Designing an antibody against a Paenibacillus DUF2513 protein

The surface this antibody covers on its target, a DUF2513 domain-containing protein from Paenibacillus, includes a largely nonpolar loop, a stretch rich in charged residues and a nearby helical patch. All structures and binding outcomes here are computed, and none comes from experiment.

Target sequence: MQLRLNHDCVRDLLLTIEETLPLDAIALTPGLHQHENLSKYEYEEIVYCVSKLREAGFIETIGQDLISPAGRVIKVRGLTYTGHLFLDNIREPSRWKKVKEKADSAGIVALNIMAGLAESYAKKALGLE

Starting antibody Fv: VH: EVQLVESGGGLVQPGGSLRLSCAASGYTSGILSTNWVRQAPGKGLEWVGWINIRTGEPTYAADFKRRFTFSLDTSKSTAYLQMNSLRAEDTAVYYCAKVVRKSGIPDLVTPVWGQGTLVTVSS VL: DIQMTQSPSSLSASVGDRVTITCSASQDVDLYLNWYQQKPGKAPKVLIYFANKLQSGVPSRFSGSGSGTDFTLTISSLQPEDFATYYCQQLISAYVTFGQGTKVEIK

Predicted starting complex, target first:
Amino acid sequence: MQLRLNHDCVRDLLLTIEETLPLDAIALTPGLHQHENLSKYEYEEIVYCVSKLREAGFIETIGQDLISPAGRVIKVRGLTYTGHLFLDNIREPSRWKKVKEKADSAGIVALNIMAGLAESYAKKALGLE
Amino acid sequence: EVQLVESGGGLVQPGGSLRLSCAASGYTSGILSTNWVRQAPGKGLEWVGWINIRTGEPTYAADFKRRFTFSLDTSKSTAYLQMNSLRAEDTAVYYCAKVVRKSGIPDLVTPVWGQGTLVTVSS
Amino acid sequence: DIQMTQSPSSLSASVGDRVTITCSASQDVDLYLNWYQQKPGKAPKVLIYFANKLQSGVPSRFSGSGSGTDFTLTISSLQPEDFATYYCQQLISAYVTFGQGTKVEIK
């Protein structure tokens, strides 16, 4: 299976974690996958996106990943401060569309660079250029 | 749908060896793992171990680690269980069970079992 | 290893009875618990996965509940085809374990 970072899956993950994960709770990736906004993605895509969100520092995970006959399970604690900032800048659907279109036209897939684009568009919307 | 067929069971003397096969057909692209489970006559289910389809990394239950070996032939969609130094207590029906994920379905189960193959270890 | 203990080991019930079977894990398995039905001479069949999700094609009289360490399989109205042995299984660990089984017999 060819894995590419699905940015819509990334955004849907951040939104779902924010909305459903209580303070000090832990969500496992199969449980996250069962949420209505995430069930449309393949489980392997969910795990891949979670792993990249962790690498980018947008979410916090706990302990080592679990490897079982059902695949990899990542234990998600919540969004980091940086993750919240990124999500705030991409929450509005029309801004998200602009960010994705710019990133796609420039061939950009790295989350930290997309976060910079999202921040730039958010500052424009607020007149803080 | 995935279908599984075990084969290779039979009668073997104590100390002998036997190789079981688990051939998969149908939609095999969603298979994550092959699990081996056995059931001695009148007894419950006993997990033997599993092999990761993507990495080939096996995990064995402690009692089997030194005598049993898992392997894969991905070109034939077949998993193997090599059993060595067989004992009378290894007499059981051996099942392969594959964890399969269908595209677009978030279900995660151990959904597909073969019919089993009988191994009898007796003088 | 995570030990799975089922209760009772066997039971006798009449058609139409409500049957409950419990499964206790020695460690937290969250929702990673499956329930299987096995009839003599046949391979096990998945009834419930992820503690409480009904497998496709399984009658709605079967249900699962619980999380963490204590789980229950319920058959709301026992039917003649439900006389079988039932197993729970955890799937959170690299070292899979089954309960010892519960045999359901007709009274």
């Amino acid at each position: 299976m060819q894995l590419r970072l699905n940015h819509d899956c990334v955004r849907d993950l951040l939104l779902t974690i924010e909305e459903t994960l209580p303070l000090d709770a832990i969500a496992l990736t199969p449980g996250l996958h069962q949420h209505e906004n995430l069930s449309k993605y393949e489980y392997e895509e969910i795990v891949y996106c979670v792993s990249k969100l962790r690498e980018a520092g947008f979410i916090e995970t706990i302990g080592q990943d679990l490897i079982s006959p059902a695949g990899r399970v990542i234990k998600v604690r919540g969004l980091t401060y940086t993750g919240h900032l990124f999500l705030d800048n991409i929450r509005e659907p029309s801004r998200w569309k602009k960010v994705k279109e710019k990133a796609d036209s420039a061939g950009i897939v790295a989350l930290n660079i997309m976060a910079g684009l999202a921040e730039s568009y958010a500052k424009k919307a607020l007149g803080l250029e | 749908e995935v279908q599984l067929v075990e084969s290779g069971g039979g009668l073997v003397q104590p100390g002998g060896s036997l190789r079981l096969s688990c051939a998969a057909s149908g939609y095999t692209s969603g298979i994550l793992s092959t699990n081996w489970v056995r059931q001695a006559p009148g007894k419950g289910l006993e997990w033997v171990g599993w092999i990761n389809i993507r990495t080939g990394e096996p995990t064995y239950a402690a009692d089997f680690k030194r005598r049993f070996t898992f392997s894969l032939d991905t070109s034939k969609s077949t998993a193997y269980l090599q059993m060595n130094s067989l004992r009378a207590e290894d007499t059981a029906v051996y099942y392969c069970a594959k964890v399969v994920r269908k595209s677009g379905i978030p279900d995660l189960v151990t959904p597909v079992w073969g019919q089993g193959t009988l191994v009898t270890v007796s003088s | 290893d995570i030990q799975m203990t089922q209760s009772p080991s066997s039971l006798s019930a009449s058609v139409g009875d409500r049957v409950t079977i419990t499964c206790s894990a020695s460690q937290d398995v969250d929702l990673y618990l499956n329930w299987y039905q096995q009839k003599p001479g046949k391979a096990p069949k998945v009834l419930i996965y992820f503690a409480n999700k009904l497998q496709s094609g399984v009658p709605s009289r079967f249900s699962g509940s619980g999380s963490g360490t204590d789980f229950t399989l319920t058959i709301s109205s026992l039917q003649p085809e439900d006389f079988a042995t039932y197993y729970c299984q955890q799937l959170i660990s690299a070292y899979v374990t089954f309960g010892q089984g519960t045999k359901v017999e007709i009274k």

Antibody residues are marked VH or VL and numbered sequentially along each chain; unmarked residues belong to the target. The nonpolar loop spans L66 to V73, the charged stretch S39 to E44, and the helical patch P30 to Q34. Each variant is built on and compared with the template, the best design so far.

Variant 1. What happens with VH W50V and VL L91M? VH W50 lies against I67, S68 and P69, while VL L91 contacts P69 and A70 and hydrogen-bonds through its backbone to S68. Prediction: The pair is expected to reduce affinity sharply, and no reliable binding pose emerges. Valine probably cannot cover the loop as tryptophan's broad ring does, though the methionine may share the blame.

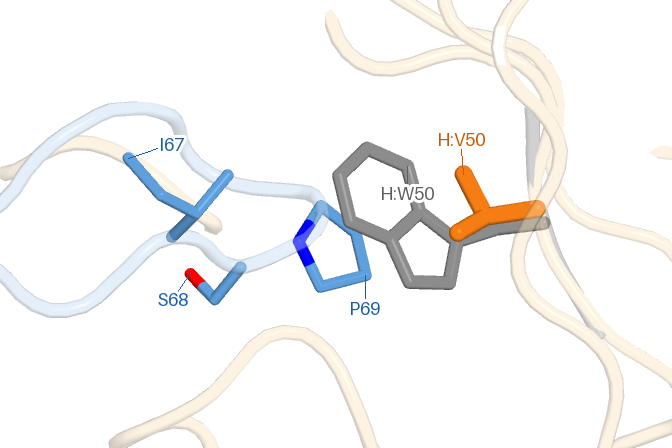
VH W50V beside I67, S68 and P69, with the old side chain gray, the new one orange and target residues blue. Only one of the repeated predictions is pictured each time, with dashes for its possible hydrogen bonds; some don't hold up in repeat predictions, and the text doesn't count them.

Variant 2. How do VL Y32M and VL F50D fare? Both original rings rest on P30, and VL F50 also meets Q34. Prediction: The combination is predicted to be advantageous and becomes the template. VL M32 keeps P30 and reaches V73, whereas VL D50 only grazes Q34. Flexible methionine may fit the nonpolar surface better, but neither mutation is tested alone.

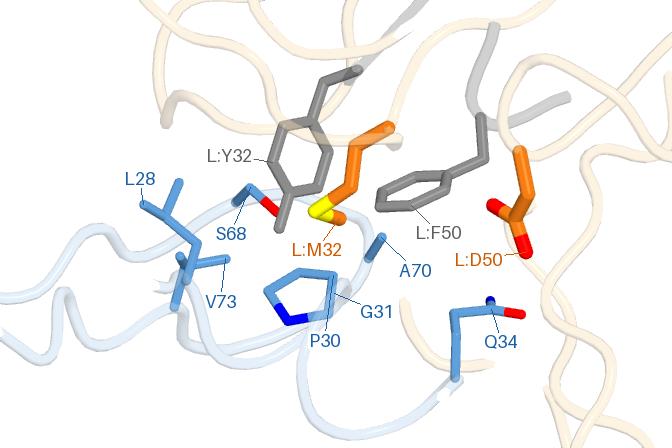
VL Y32M and F50D near P30, Q34 and V73.

Variant 3. What about VH N35L with VH R101N? In this template, VH N35 sits against P69 and VH R101 brushes E44. Prediction: Affinity is expected to fall. VH L35 still meets P69, and VH N101 hydrogen-bonds to E42. Losing a positive charge beside the glutamates may cost more than that bond returns.

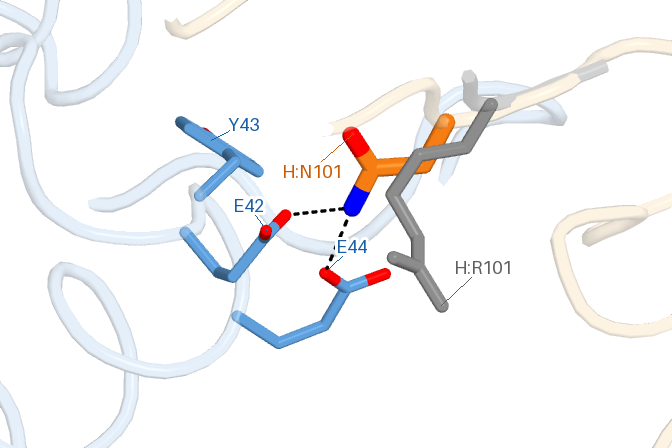
VH R101N with E42, Y43 and E44.

Variant 4. What follows from VH I105Q, VH P106N and VL V96L? VH I105 skims S39 and K40, VH P106 rests on S39, and VL V96 on P69. Prediction: These mutations are predicted to be damaging. VH Q105 finds no stable contact and VH N106 hardly reaches S39. VL L96 stays on P69, but VL I92 loses V73. Removing proline may loosen CDR-H3.

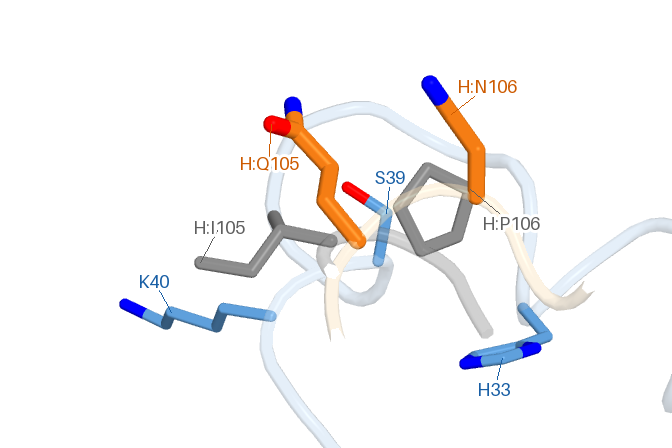
VH P106N and I105Q near H33, S39 and K40.

Variant 5. How does the interface respond to VH L32F and VH N35Y? These CDR-H1 residues contact A70 and P69, respectively. Prediction: The two rings are expected to reduce affinity. VH F32 spreads over P69, A70 and G71, and VH Y35 keeps P69, but VH V99 loses A70. The added bulk may displace a neighbor that already fits.

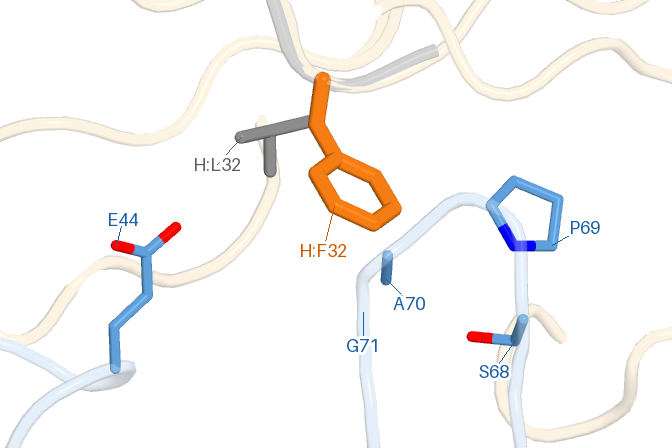
VH L32F beside P69, A70 and G71.

Variant 6. What do VH D107I, VL S93R and VL A94E do together? VH D107 contacts E42 and hydrogen-bonds to the Y43 backbone. VL S93 grazes I67 to P69, and VL A94 shares a backbone hydrogen bond with I67. Prediction: This set is predicted to be damaging. VH I107 lies on P30 and Q34 instead, VL R93 meets L66 as VL I92 loses it, and VL E94 retains the backbone bond. Isoleucine's side chain cannot hydrogen-bond, which is one possible cost.

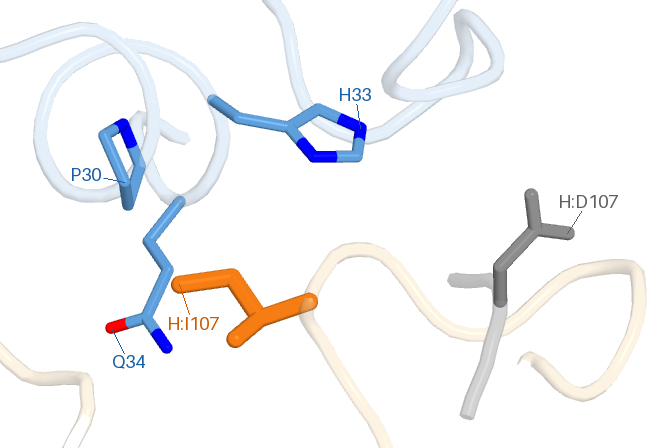
VH D107I with P30, H33 and Q34.

Variant 7. What comes of VH L32S, VL L31A and VL V96I? VH L32 covers A70, VL L31 lightly touches G31 and Q34, and VL V96 contacts P69. Prediction: A large loss of affinity is expected, with no dependable pose. Shortening both leucines may remove useful nonpolar surface, while isoleucine could crowd P69.

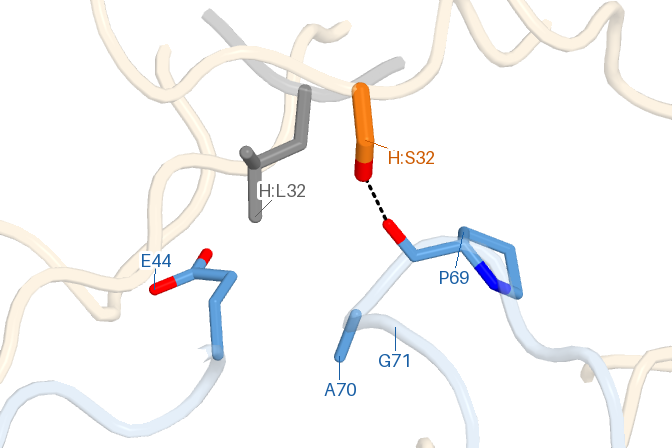
VH L32S near P69, A70 and G71.

Variant 8. What is the effect of VH S103G and VL S93P? Both serines make only glancing contact, VH S103 with E42 and VL S93 with I67 to P69. Prediction: The pair is predicted to be severely damaging, and the complex cannot be placed with confidence. Such light contacts do not explain this. Glycine frees a backbone and proline restricts it, so loop shape may be responsible.

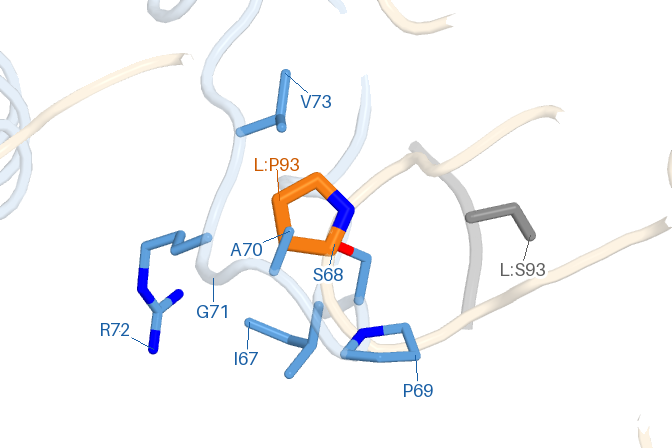
VL S93P beside the target loop from I67 to V73.

Variant 9. How do VH L32N, VH W50Q and VL L31Y perform? VH L32 rests on A70, VH W50 covers I67 to P69, and VL L31 brushes G31 and Q34. Prediction: Expected affinity drops steeply, and no convincing pose is found. Polar amides are probably poor substitutes against the nonpolar loop. As in variant 1, tryptophan is lost alongside other changes.

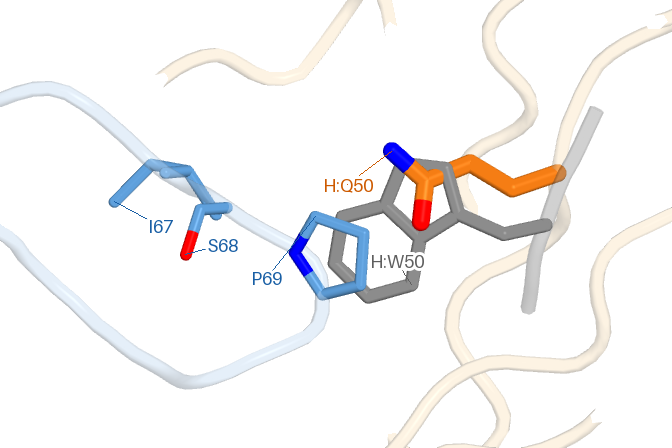
VH W50Q with I67, S68 and P69.

Variant 10. What happens when VH D107I is paired with VH V109T? VH D107 contacts E42 and bonds to the Y43 backbone, while VH V109 just reaches A70. Prediction: The pair is expected to enhance affinity and becomes the template. VH T109 settles against A70, and VH I107 has no lasting contact. Elsewhere, VH R101 packs against E44, and VH S103 and the VH G104 backbone hydrogen-bond to E42. A rearranged CDR-H3 may compensate for the missing aspartate.

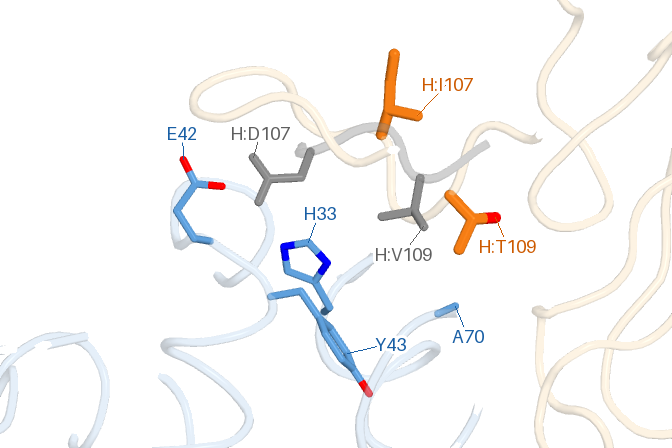
VH D107I and V109T near E42, Y43 and A70.

Variant 11. What about VH I105R with VL D50F, a return to the starting phenylalanine? Neither template residue contacts the target consistently. Prediction: This variant is predicted to be strongly damaging. VH R105 grazes K40, and VL F50 grazes P30 and Q34. VH P106 gains S39 and VH I107 gains E42, but VH R101 loses its packing on Y43 and E44 and its bond to the A70 backbone. That looks like a poor exchange.

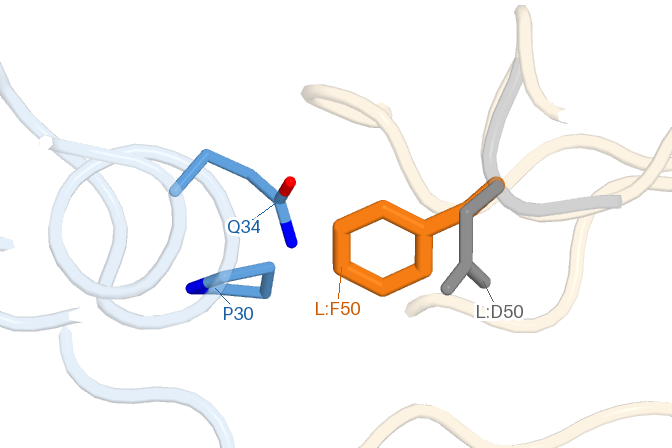
VL D50F beside P30 and Q34.

Variant 12. How do VH I105R, VH I107D and VL D50F fare together? None of the three template residues has a stable target contact. Prediction: The set is expected to enhance affinity greatly and becomes the template. VH R105 lies against K40, VL F50 covers P30 and Q34, and VH D107 contacts E42 and Y43, regaining its bond to the Y43 backbone. This comes despite the loss of the VH R101 salt bridge to E44 and the VH S103 bond to E42. Only VH position 107 differs from variant 11, so aspartate is decisive here, perhaps by anchoring CDR-H3. Variant 10 shows that its value depends on context.

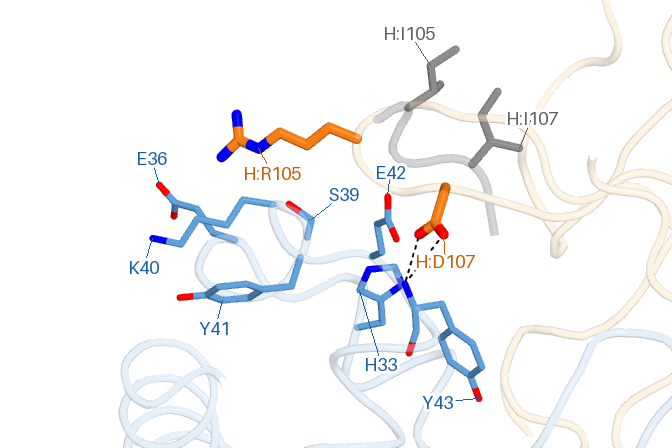
VH I107D and I105R along K40, E42 and Y43.

Variant 13. What results from VH L32M and VH D107S? VH L32 sits on A70, and VH D107 contacts E42 and Y43 and bonds to the Y43 backbone. Prediction: Heavy damage to binding is predicted. VH M32 leaves A70 and only brushes E44 and P69. VH S107 keeps E42 and the hydrogen bond but no longer packs against Y43. VH R101 regains its E44 salt bridge while losing its bond to A70. The weakened grip on A70 may matter more than the salt bridge.

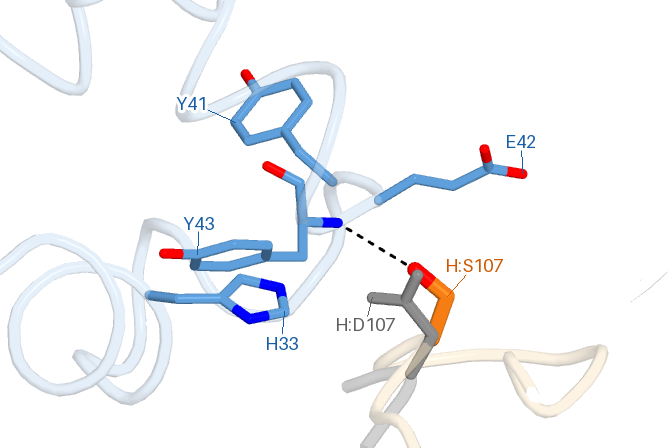
VH D107S with Y41, E42 and Y43.

Variant 14. What do VH L32Y and VH R54K change? VH L32 contacts A70, and VH R54 in CDR-H2 skims E44. Prediction: They are expected to reduce affinity markedly, and the pose shifts. VH Y32 spans P69 to G71, VH K54 still skims E44, and VL I92 gains L66. However, VH V99 loses P69, and VH D107 loses E42 and its Y43 bond. As in variant 5, a ring at VH position 32 may push its neighbors away.

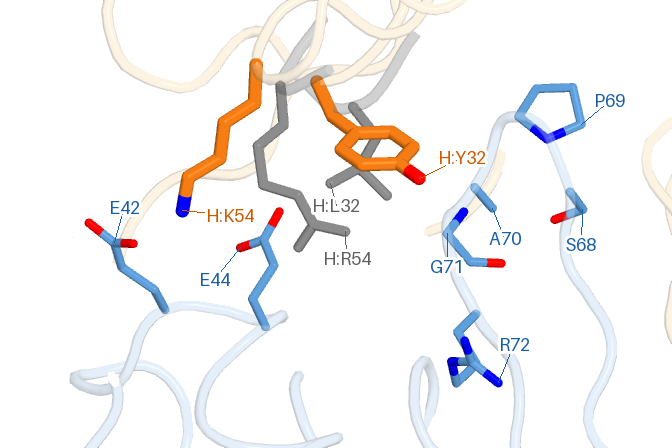
VH L32Y and R54K near E44, P69, A70 and G71.

Variant 15. What is the outcome of VH S33Y, VH R101N and VH L108I? VH S33 contacts P69 and hydrogen-bonds to its backbone, VH R101 lies on Y43 and bonds to the A70 backbone, and VH L108 grazes Q34. Prediction: The mutations are predicted to be highly damaging, leaving no trustworthy pose. Tyrosine may be too large for the serine's place, and asparagine too short to span Y43 and A70.

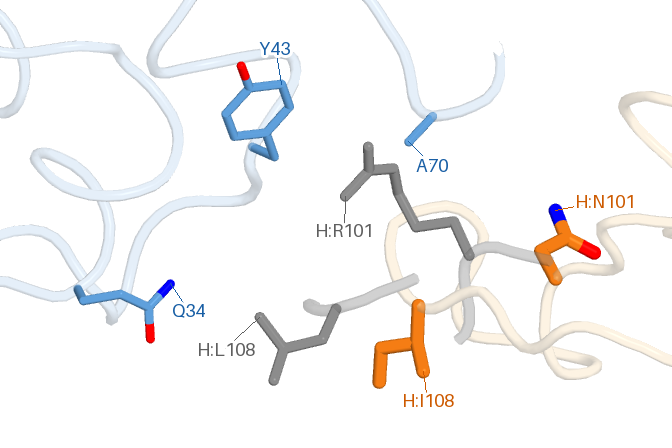
VH R101N and L108I near Q34, Y43 and A70.

The best design overall is variant 12, predicted to bind far better than the starting antibody and with a confidently modelled interface. It differs from the start by VH I105R, VH V109T and VL Y32M.

Final sequence: VH: EVQLVESGGGLVQPGGSLRLSCAASGYTSGILSTNWVRQAPGKGLEWVGWINIRTGEPTYAADFKRRFTFSLDTSKSTAYLQMNSLRAEDTAVYYCAKVVRKSGRPDLTTPVWGQGTLVTVSS VL: DIQMTQSPSSLSASVGDRVTITCSASQDVDLMLNWYQQKPGKAPKVLIYFANKLQSGVPSRFSGSGSGTDFTLTISSLQPEDFATYYCQQLISAYVTFGQGTKVEIK

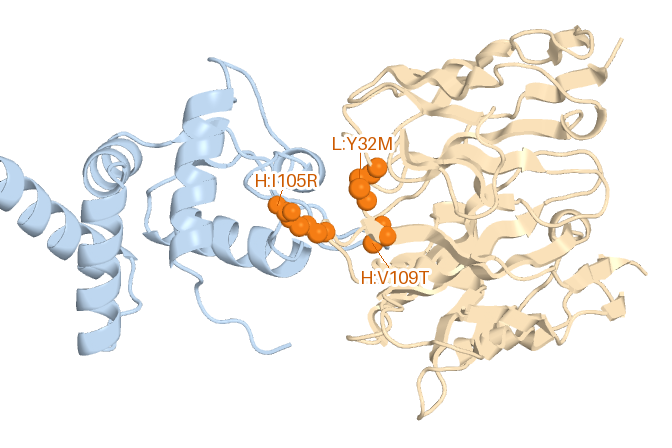
The final complex, with the target pale blue, the antibody pale orange and side chains that differ from the start as orange spheres.

What does this target want from a binder? The predictions favor a close fit around I67 to A70: a broad aromatic at VH W50, medium or small side chains at VH L32, N35, V99 and T109 and VL V96, and a small hydrogen-bonding one at VH S33. The backbones of VL L91 and A94 bond to the same loop. On the charged stretch, they favor the long VH R101 spanning Y43 and A70, and VH D107 bonding to the Y43 backbone, especially when VH R105 and VL F50 are present. Around L28, P30, Q34 and V73, the preferred design uses nonpolar VL M32, F50 and I92, with VL D30 bonding to the G31 backbone.

The predictions argue against shrinking VH W50 or R101, replacing VH L32, adding rings beside P69, and moving glycine or proline into or out of the CDR3 loops. Because mutations come in groups, these cautions are inferences. An extra contact is no guarantee of better predicted affinity when it comes with the loss of a neighbor's.